The binder covered a patch of a DUF4376 domain-containing protein from Salmonella enterica where a helix runs through a loop into strands. The middle of this surface is largely hydrophobic, with charged and polar side chains on either flank.

Target sequence: EIFADLKSGKYGEVKPFTVTPEMLTAAKAAKRAQINAWRDAQENGRTTCTYNGNTYDADKQSKYRLDDVIEAGGLPDGVKWTDARNNDIALSLSDLKALKKIMVVAMAIQGGKIHERQRRMKEDVDAMTDYKTVQNYIVGWGNTNGNG

The binder was a 125-residue nanobody with this starting sequence: EVQLLESGGGLVQPGGSLRLSCAASGRILFILDIGWFRQAPGKGREFVATISRRGDSTYYGDSVKGRFTISRDNSKNTAYLQMNSLRAEDTAVYYCAALNPGSKQIPNPERYNYWGQGTQVTVSS

Here is the predicted structure of the unmutated complex.
């Protein structure tokens, strides 16, 4: 606190470090910014889904590519879909449509998990009253592994 | 079946320009990422450039960056490689290649599913 600094005002002495309310508020703002950066990284991260025993990428780019193929009426003759493990899989139009539904659900579930986790972390940080506790707060999934 | 056919190769002097074309059988390029690779005698296939199916993402090999431009015209079912400021070391057979949907753009030739027959580019004074 600033008053401790005034008490120790001898010439040449190192002033004691005290945490002000303004420092706590700034630390919380910094931690919330870290949480936002984490959220943005997770939202652009890898998500996958499973269809008929194969794992597929489930991100915005993959969905848009799938939409284009479905709109075209399916994969052209001789064209396969490469899954998340680099296997080339023959998919019918009905397979592509089923995969899209599964892909969209997987993306929505992951998005909800990310939103819920960042909200929980912000609530945790906002409730803290100790500067060092805020600084030491670890941003991430904790013990849930962040299924993506 | 997917067939790719390159054209536009030839003999050119150092500092000159060429434009290569890659035409596909059937109207299929709008769903495929396209790559250009080249192979000089006695060497493996070298990554030159790649362009996403919609044309919104491009990458270049270090040896051609700033000199070559990849593009596509999906209405003509064709991809292009504009080669400027050509050098003797650009002499090679140039190949057009394509990736299955689901794949992402990558410089590794072994990951490409469809290949053209190649077109010779010779840069010589």
């Amino acid at each position: 606190e600033i008053f401790a600094d005034l008490k120790s005002g001898k010439y040449g002495e190192v002033k004691p470090f005290t945490v002000t309310p303004e420092m706590l508020t700034a630390a919380k703002a910094a931690k919330r910014a870290q949480i936002n950066a984490w959220r943005d990284a997770q939202e652009n991260g890898r998500t996958t889904c499973t269809y008929n025993g194969n794992t597929y990428d489930a991100d915005k780019q993959s969905k848009y590519r799938l939409d284009d193929v479905i709109e075209a009426g399916g994969l052209p003759d001789g064209v396969k879909w490469t899954d998340a493990r680099n296997n080339d899989i023959a998919l019918s139009l009905s397979d592509l449509k089923a995969l899209k539904k599964i892909m969209v659900v997987a993306m929505a579930i992951q998005g909800g998990k990310i939103h819920e986790r960042q909200r929980r972390m912000k609530e945790d940080v906002d409730a803290m009253t100790d500067y060092k506790t805020v600084q030491n707060y670890i941003v991430g999934w904790g013990n849930t592994n962040g299924n993506g | 079946e997917v067939q790719l056919l390159e054209s536009g190769g030839g003999l050119v002097q150092p500092g000159g320009s060429l434009r290569l074309s890659c035409a596909a059988s059937g109207r299929i390029l709008f769903i495929l990422d396209i790559g250009w690779f080249r192979q000089a005698p006695g060497k493996g296939r070298e990554f030159v450039a790649t362009i996403s199916r919609r044309g919104d993402s491009t990458y270049y090999g270090d040896s051609v960056k700033g000199r070559f431009t990849i593009s596509r015209d999906n209405s003509k079912n064709t991809a292009y490689l504009q080669m400027n400021s050509l050098r003797a070391e650009d002499t090679a057979v140039y190949y057009c290649a394509a990736l299955n949907p689901g794949s992402k753009q990558i410089p590794n030739p072994e990951r490409y599913n469809y290949w053209g027959q190649g077109t010779q580019v010779t840069v010589s004074s």

Every structure and binding effect described here was predicted by computation, and none was measured in a laboratory. Residues are numbered sequentially along each chain, not by an antibody scheme.

In the starting model, CDR1 lay across the target's helix and loop, CDR2 brought R53 and R54 up to target D68, and CDR3 spread from the hydrophobic middle onto the strands. Each variant was made from, and compared with, the best design so far, called the parent sequence. Mutations always refer to the binder.

S103W replaced a CDR3 serine that lay against target T82 and hydrogen-bonded to it. Given this mutation, the binder was predicted to bind worse. The tryptophan still touched T82 but made no hydrogen bond. Either the missing bond or the bulk of the indole ring could have been responsible.

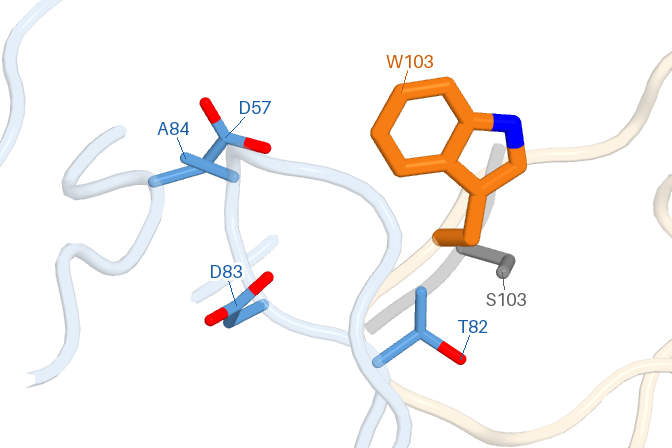
Close-up of S103W, with the old side chain in gray, the new one in orange, and target D57, T82, D83 and A84 in blue. Only one of the repeated predictions is pictured each time, with dashes for its possible hydrogen bonds; the description keeps to bonds found in a majority of the models.

P101R changed the CDR3 proline nestled among target V69, L75, V79 and W81. Computed against the parent sequence, the result was strongly negative for binding. The nanobody could no longer be placed reliably, so there were no new contacts to read. A compact, nonpolar ring suits such a site, whereas arginine probably brought a charge that was costly to bury and removed proline's restraint on the loop.

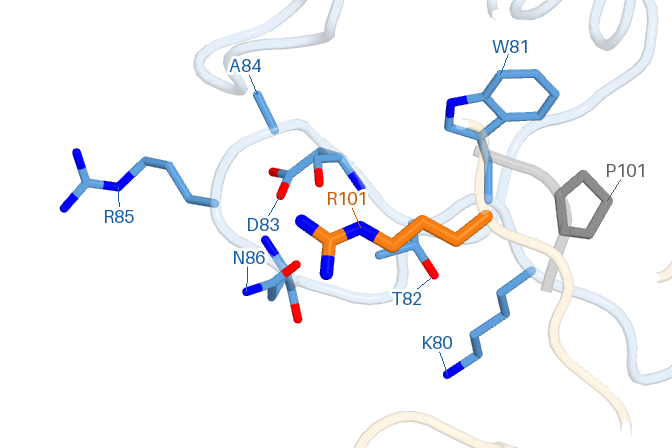
P101R laid onto the parent's pose, beside target K80, W81, T82 and N86.

Y114F removed the hydroxyl from a CDR3 tyrosine that hydrogen-bonded to the backbone of target G78. Predicted affinity roughly matched that of the parent sequence, which was kept. The phenylalanine rested on target G78 and V79, while binder I31 and P101 picked up contacts with target D68 and R65, respectively. The hydrogen bond was apparently worth little, or the new packing made up for it.

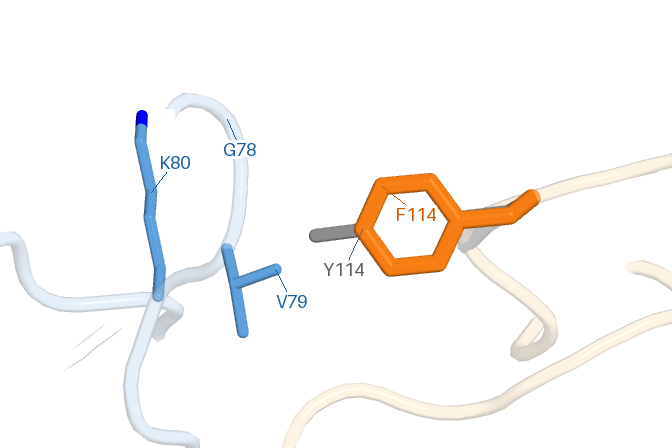
Y114F with target G78, V79 and K80.

G102F/R111K altered two CDR3 residues: a glycine that only grazed target D57, W81 and T82, and an arginine that leaned on target N86 and hydrogen-bonded to it. In the predictions, this pair underperformed the parent sequence by a wide margin. No dependable binding geometry emerged. Glycine may have allowed a close approach or a backbone turn that phenylalanine could not, but the two mutations were not separated.

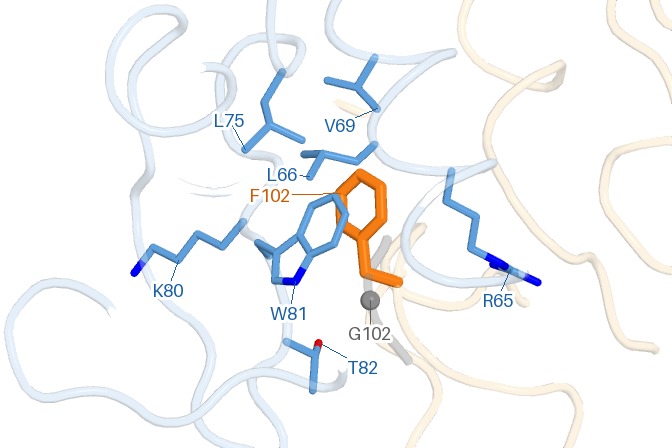
G102F among target R65, L66, V69, L75 and W81.

G102L/R111T put leucine at the same glycine near target W81, and threonine in place of the arginine that reached target N86. The computed outcome was a large loss of binding. Again the binder's placement was uncertain. Crowding at position 102 would explain both variants, although both also gave up R111.

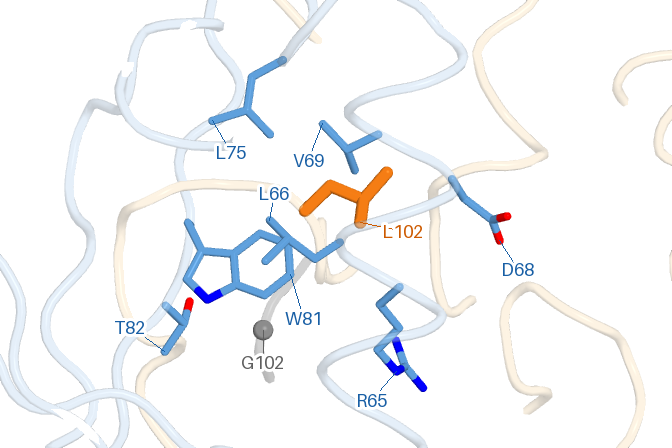
G102L superimposed on the parent's pose, with target R65, V69, L75, W81 and T82.

D33Y replaced the CDR1 aspartate that formed a salt bridge with target R65. With tyrosine there, the binder was expected to bind less well. The new residue lay against R65 and hydrogen-bonded to it and to target Q61, but the whole binder shifted, and its N100 came off target K80. Neutral hydrogen bonds seemed a poor substitute for a charge pair, especially from a ring that needed more room.

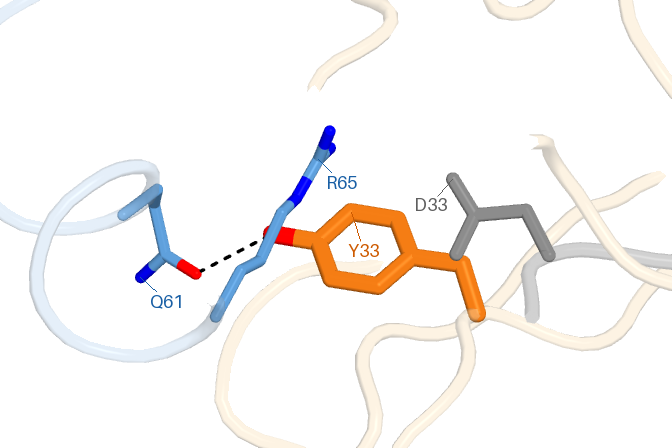
D33Y with target Q61 and R65.

N100L/R111Y changed a CDR3 asparagine that touched target K80 and hydrogen-bonded to target D88, together with the arginine at target N86. The computed comparison with the parent sequence was sharply negative for binding. The model offered no trustworthy complex. More hydrophobic side chains may have suited this polar edge poorly, though the loss could not be assigned to either one.

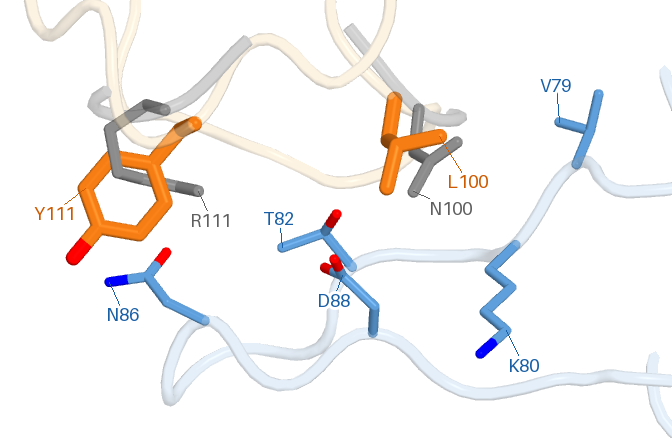
N100L/R111Y near target V79, K80, T82, N86 and D88.

S103A trimmed the hydroxyl from the serine that hydrogen-bonded to target T82. Modelled affinity was about level with that of the parent sequence, so serine stayed. Alanine still sat against T82, and its backbone formed a hydrogen bond to target R65. Since both alanine and tryptophan lost the bond to T82, size became the likelier explanation for the S103W result.

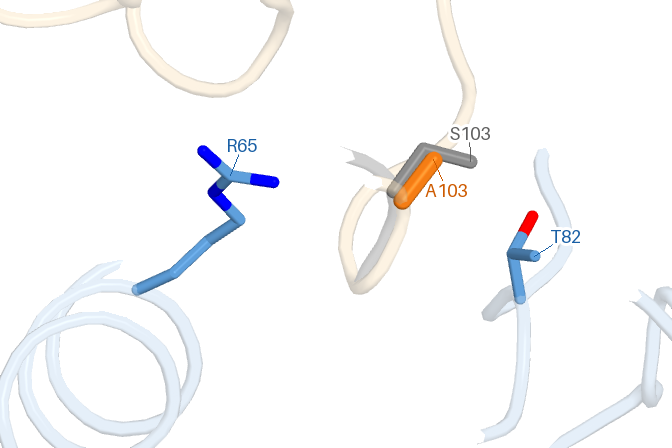
S103A with target R65 and T82.

R111I changed only the arginine that contacted target N86. This variant underperformed the parent sequence in predicted binding. Isoleucine found no lasting partner, and new hydrogen bonds from binder N100 to target T82 and from the binder's S103 backbone to target R65 did not compensate. A long, positive side chain probably reached this polar, acidic edge better. The loss was smaller than in the paired R111 variants, hinting that the mutations at binder positions 100 and 102 had costs of their own.

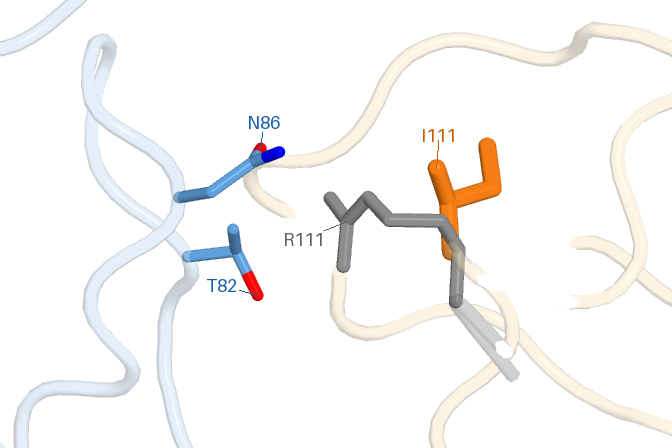
R111I with target T82 and N86.

F30M/G102Y replaced a CDR1 phenylalanine resting on target A72 and the glycine that skimmed target D57, W81 and T82. The predicted outcome was a severe loss of binding. No well-defined complex was found. All three variants with a large residue at position 102 had now fared badly, this one with R111 intact. That pointed to a need for glycine, although G102 was never mutated alone.

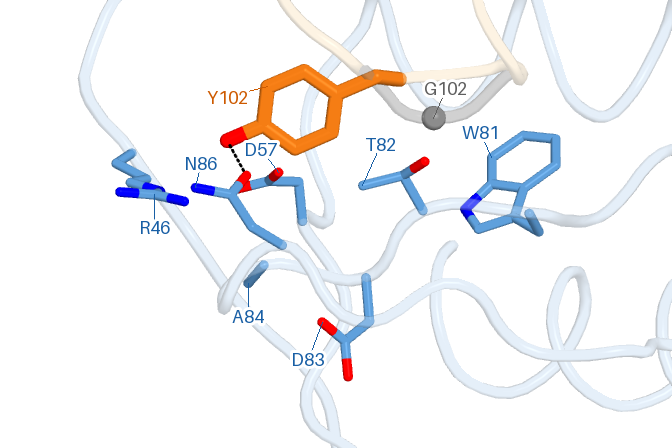
G102Y near target R46, D57, W81 and T82.

D33G deleted the side chain that paired with target R65. Carrying this mutation, the binder was predicted to bind more weakly. Glycine made no consistent contact, and binder S103 lost its hydrogen bond to target T82. As both a large and a minimal neutral residue had fallen short, the negative charge itself appeared to matter.

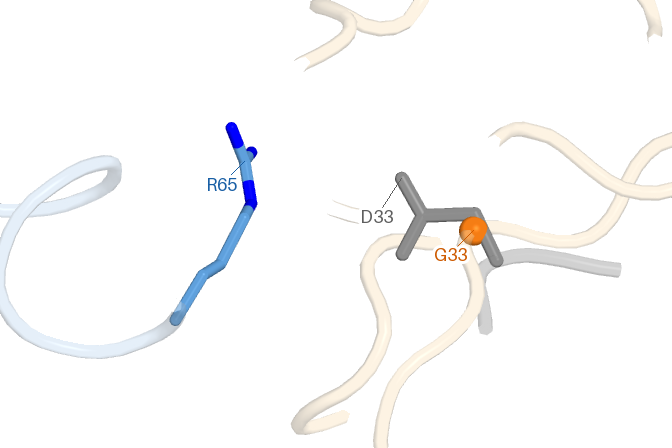
D33G opposite target R65.

I28G/Y114L removed a CDR1 isoleucine that lay on target P76 and replaced the tyrosine bonded to the backbone of target G78. Computed against the parent sequence, the result was positive for binding, and this variant became the new parent. L114 packed against target V79. G28 made no stable contact, but framework residue V2 now covered target P76, and binder I31 reached target A72. Binder N100 gained a hydrogen bond to target T82, while S103 and R111 lost theirs to target T82 and N86, and P101 left target V69. Better nonpolar packing along the target loop plausibly outweighed these losses, but neither mutation could be credited alone.

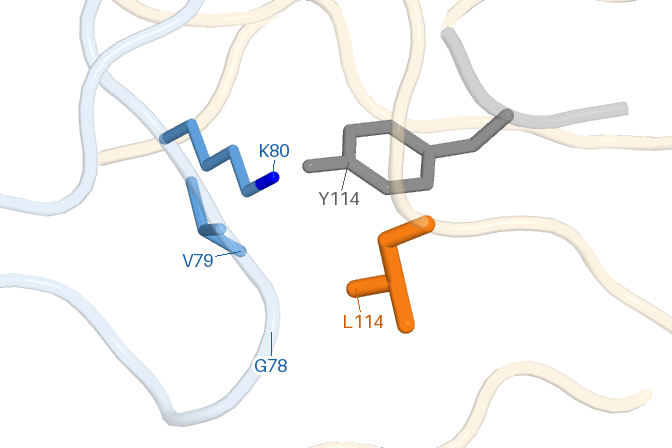
Y114L with target G78, V79 and K80.

D33E, made on this new parent, lengthened the acid paired with target R65 by one methylene group. Predicted affinity decreased relative to the parent sequence. The salt bridge survived, but binder I31 lost its contact with target V69, and binder P101 its contact with R65. Charge alone was evidently not enough: aspartate's shorter reach probably let the nearby residues settle against the helix.

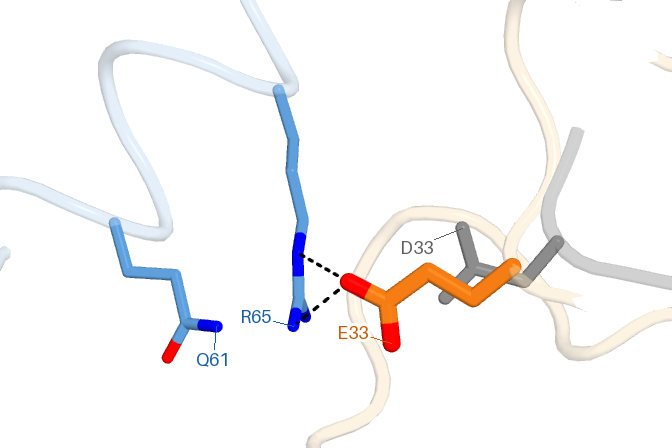
D33E with target Q61 and R65.

N113A shortened a CDR3 asparagine that had originally hydrogen-bonded to target D88 but by now only brushed target G78, K80 and D88. The variant outperformed the parent sequence in predicted binding and was carried forward. Alanine joined binder L114 against target V79. Binder N100 traded its hydrogen bonds to target T82 and D88 for one to the backbone of target K80, and binder K104 gained a salt bridge with target D57. Swapping an underused polar group for a small nonpolar one may have let CDR3 seat more snugly.

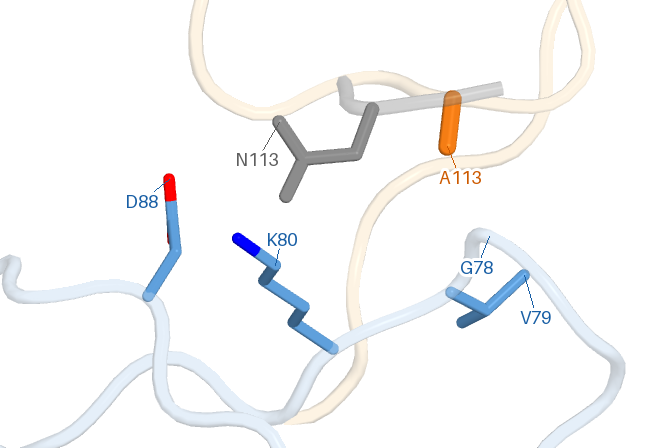
N113A with target G78, V79, K80 and D88.

P101D/L114W changed the proline, which in the updated parent touched target R65, L75, V79 and W81 and shared a backbone hydrogen bond with target T82, along with the leucine on target V79. The modelled outcome was a large loss of binding. The binder had no reliable position on the target. As with P101R, a charge in the hydrophobic middle was the likely problem, though the bulky tryptophan may have contributed.

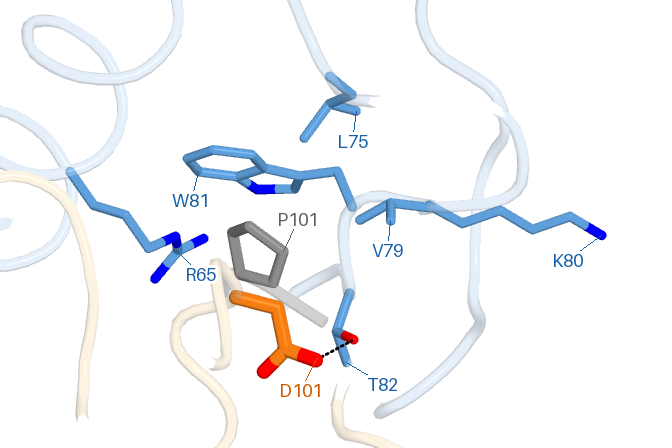
P101D among target R65, L75, V79, W81 and T82.

L32K/R54K placed lysines at a CDR1 leucine that touched target V79 and at a CDR2 arginine salt-bridged to target D68. With both mutations, the binder was expected to bind far worse. No credible arrangement of the complex remained to inspect. R54K preserved a charge whereas L32K introduced one at a nonpolar contact, making L32K the stronger suspect on chemical grounds only.

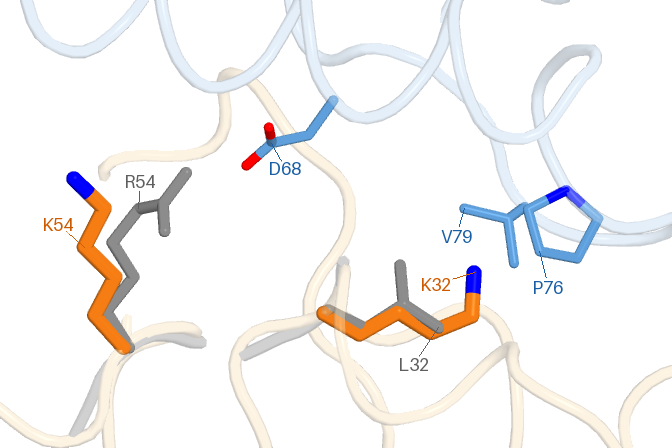
L32K/R54K overlaid on the parent's pose, with target D68, P76 and V79.

The best design overall was I28G/N113A/Y114L, which had a confidently modelled interface and was predicted to bind far better than the starting nanobody.

Final sequence: EVQLLESGGGLVQPGGSLRLSCAASGRGLFILDIGWFRQAPGKGREFVATISRRGDSTYYGDSVKGRFTISRDNSKNTAYLQMNSLRAEDTAVYYCAALNPGSKQIPNPERYALWGQGTQVTVSS

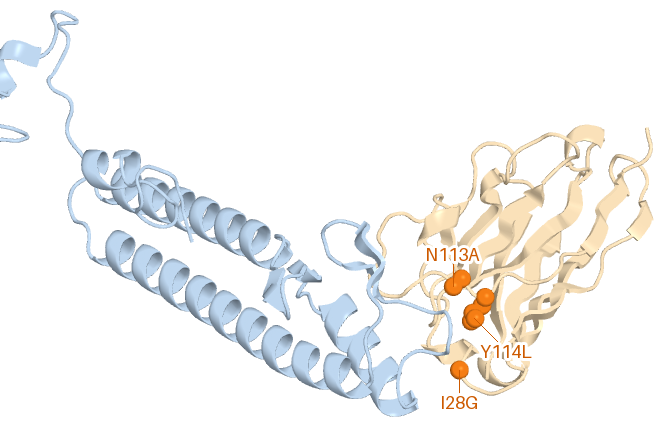
The whole final complex, with the target in pale blue, the binder in pale orange, and side chains that differ from the start as orange spheres.

For this target, the predictions favored a compact, nonpolar center. Binder P101 sat on target L75, V79 and W81, while binder L32, A113 and L114 gathered around V79. Binder I31 covered the helix and V2 covered target P76. Both improvements put a small or medium aliphatic residue beside V79, one of them together with glycine at binder position 28. Next to the proline, the predictions favored keeping G102 and a small residue, serine or alanine, at 103.

Around that center, they favored complementary charge with the right reach: aspartate at binder position 33 for target R65, and arginine at 111, which ended up paired with target D88. The best model also had binder R53 and R54 on target D68, K104 on target D57, and the polar N100 on the backbone of target K80, though none of these was tested alone. The predictions argued against charge at binder position 101 and probably 32, bulk at 103 and probably 102, and replacing D33 with either a neutral residue or a longer acid.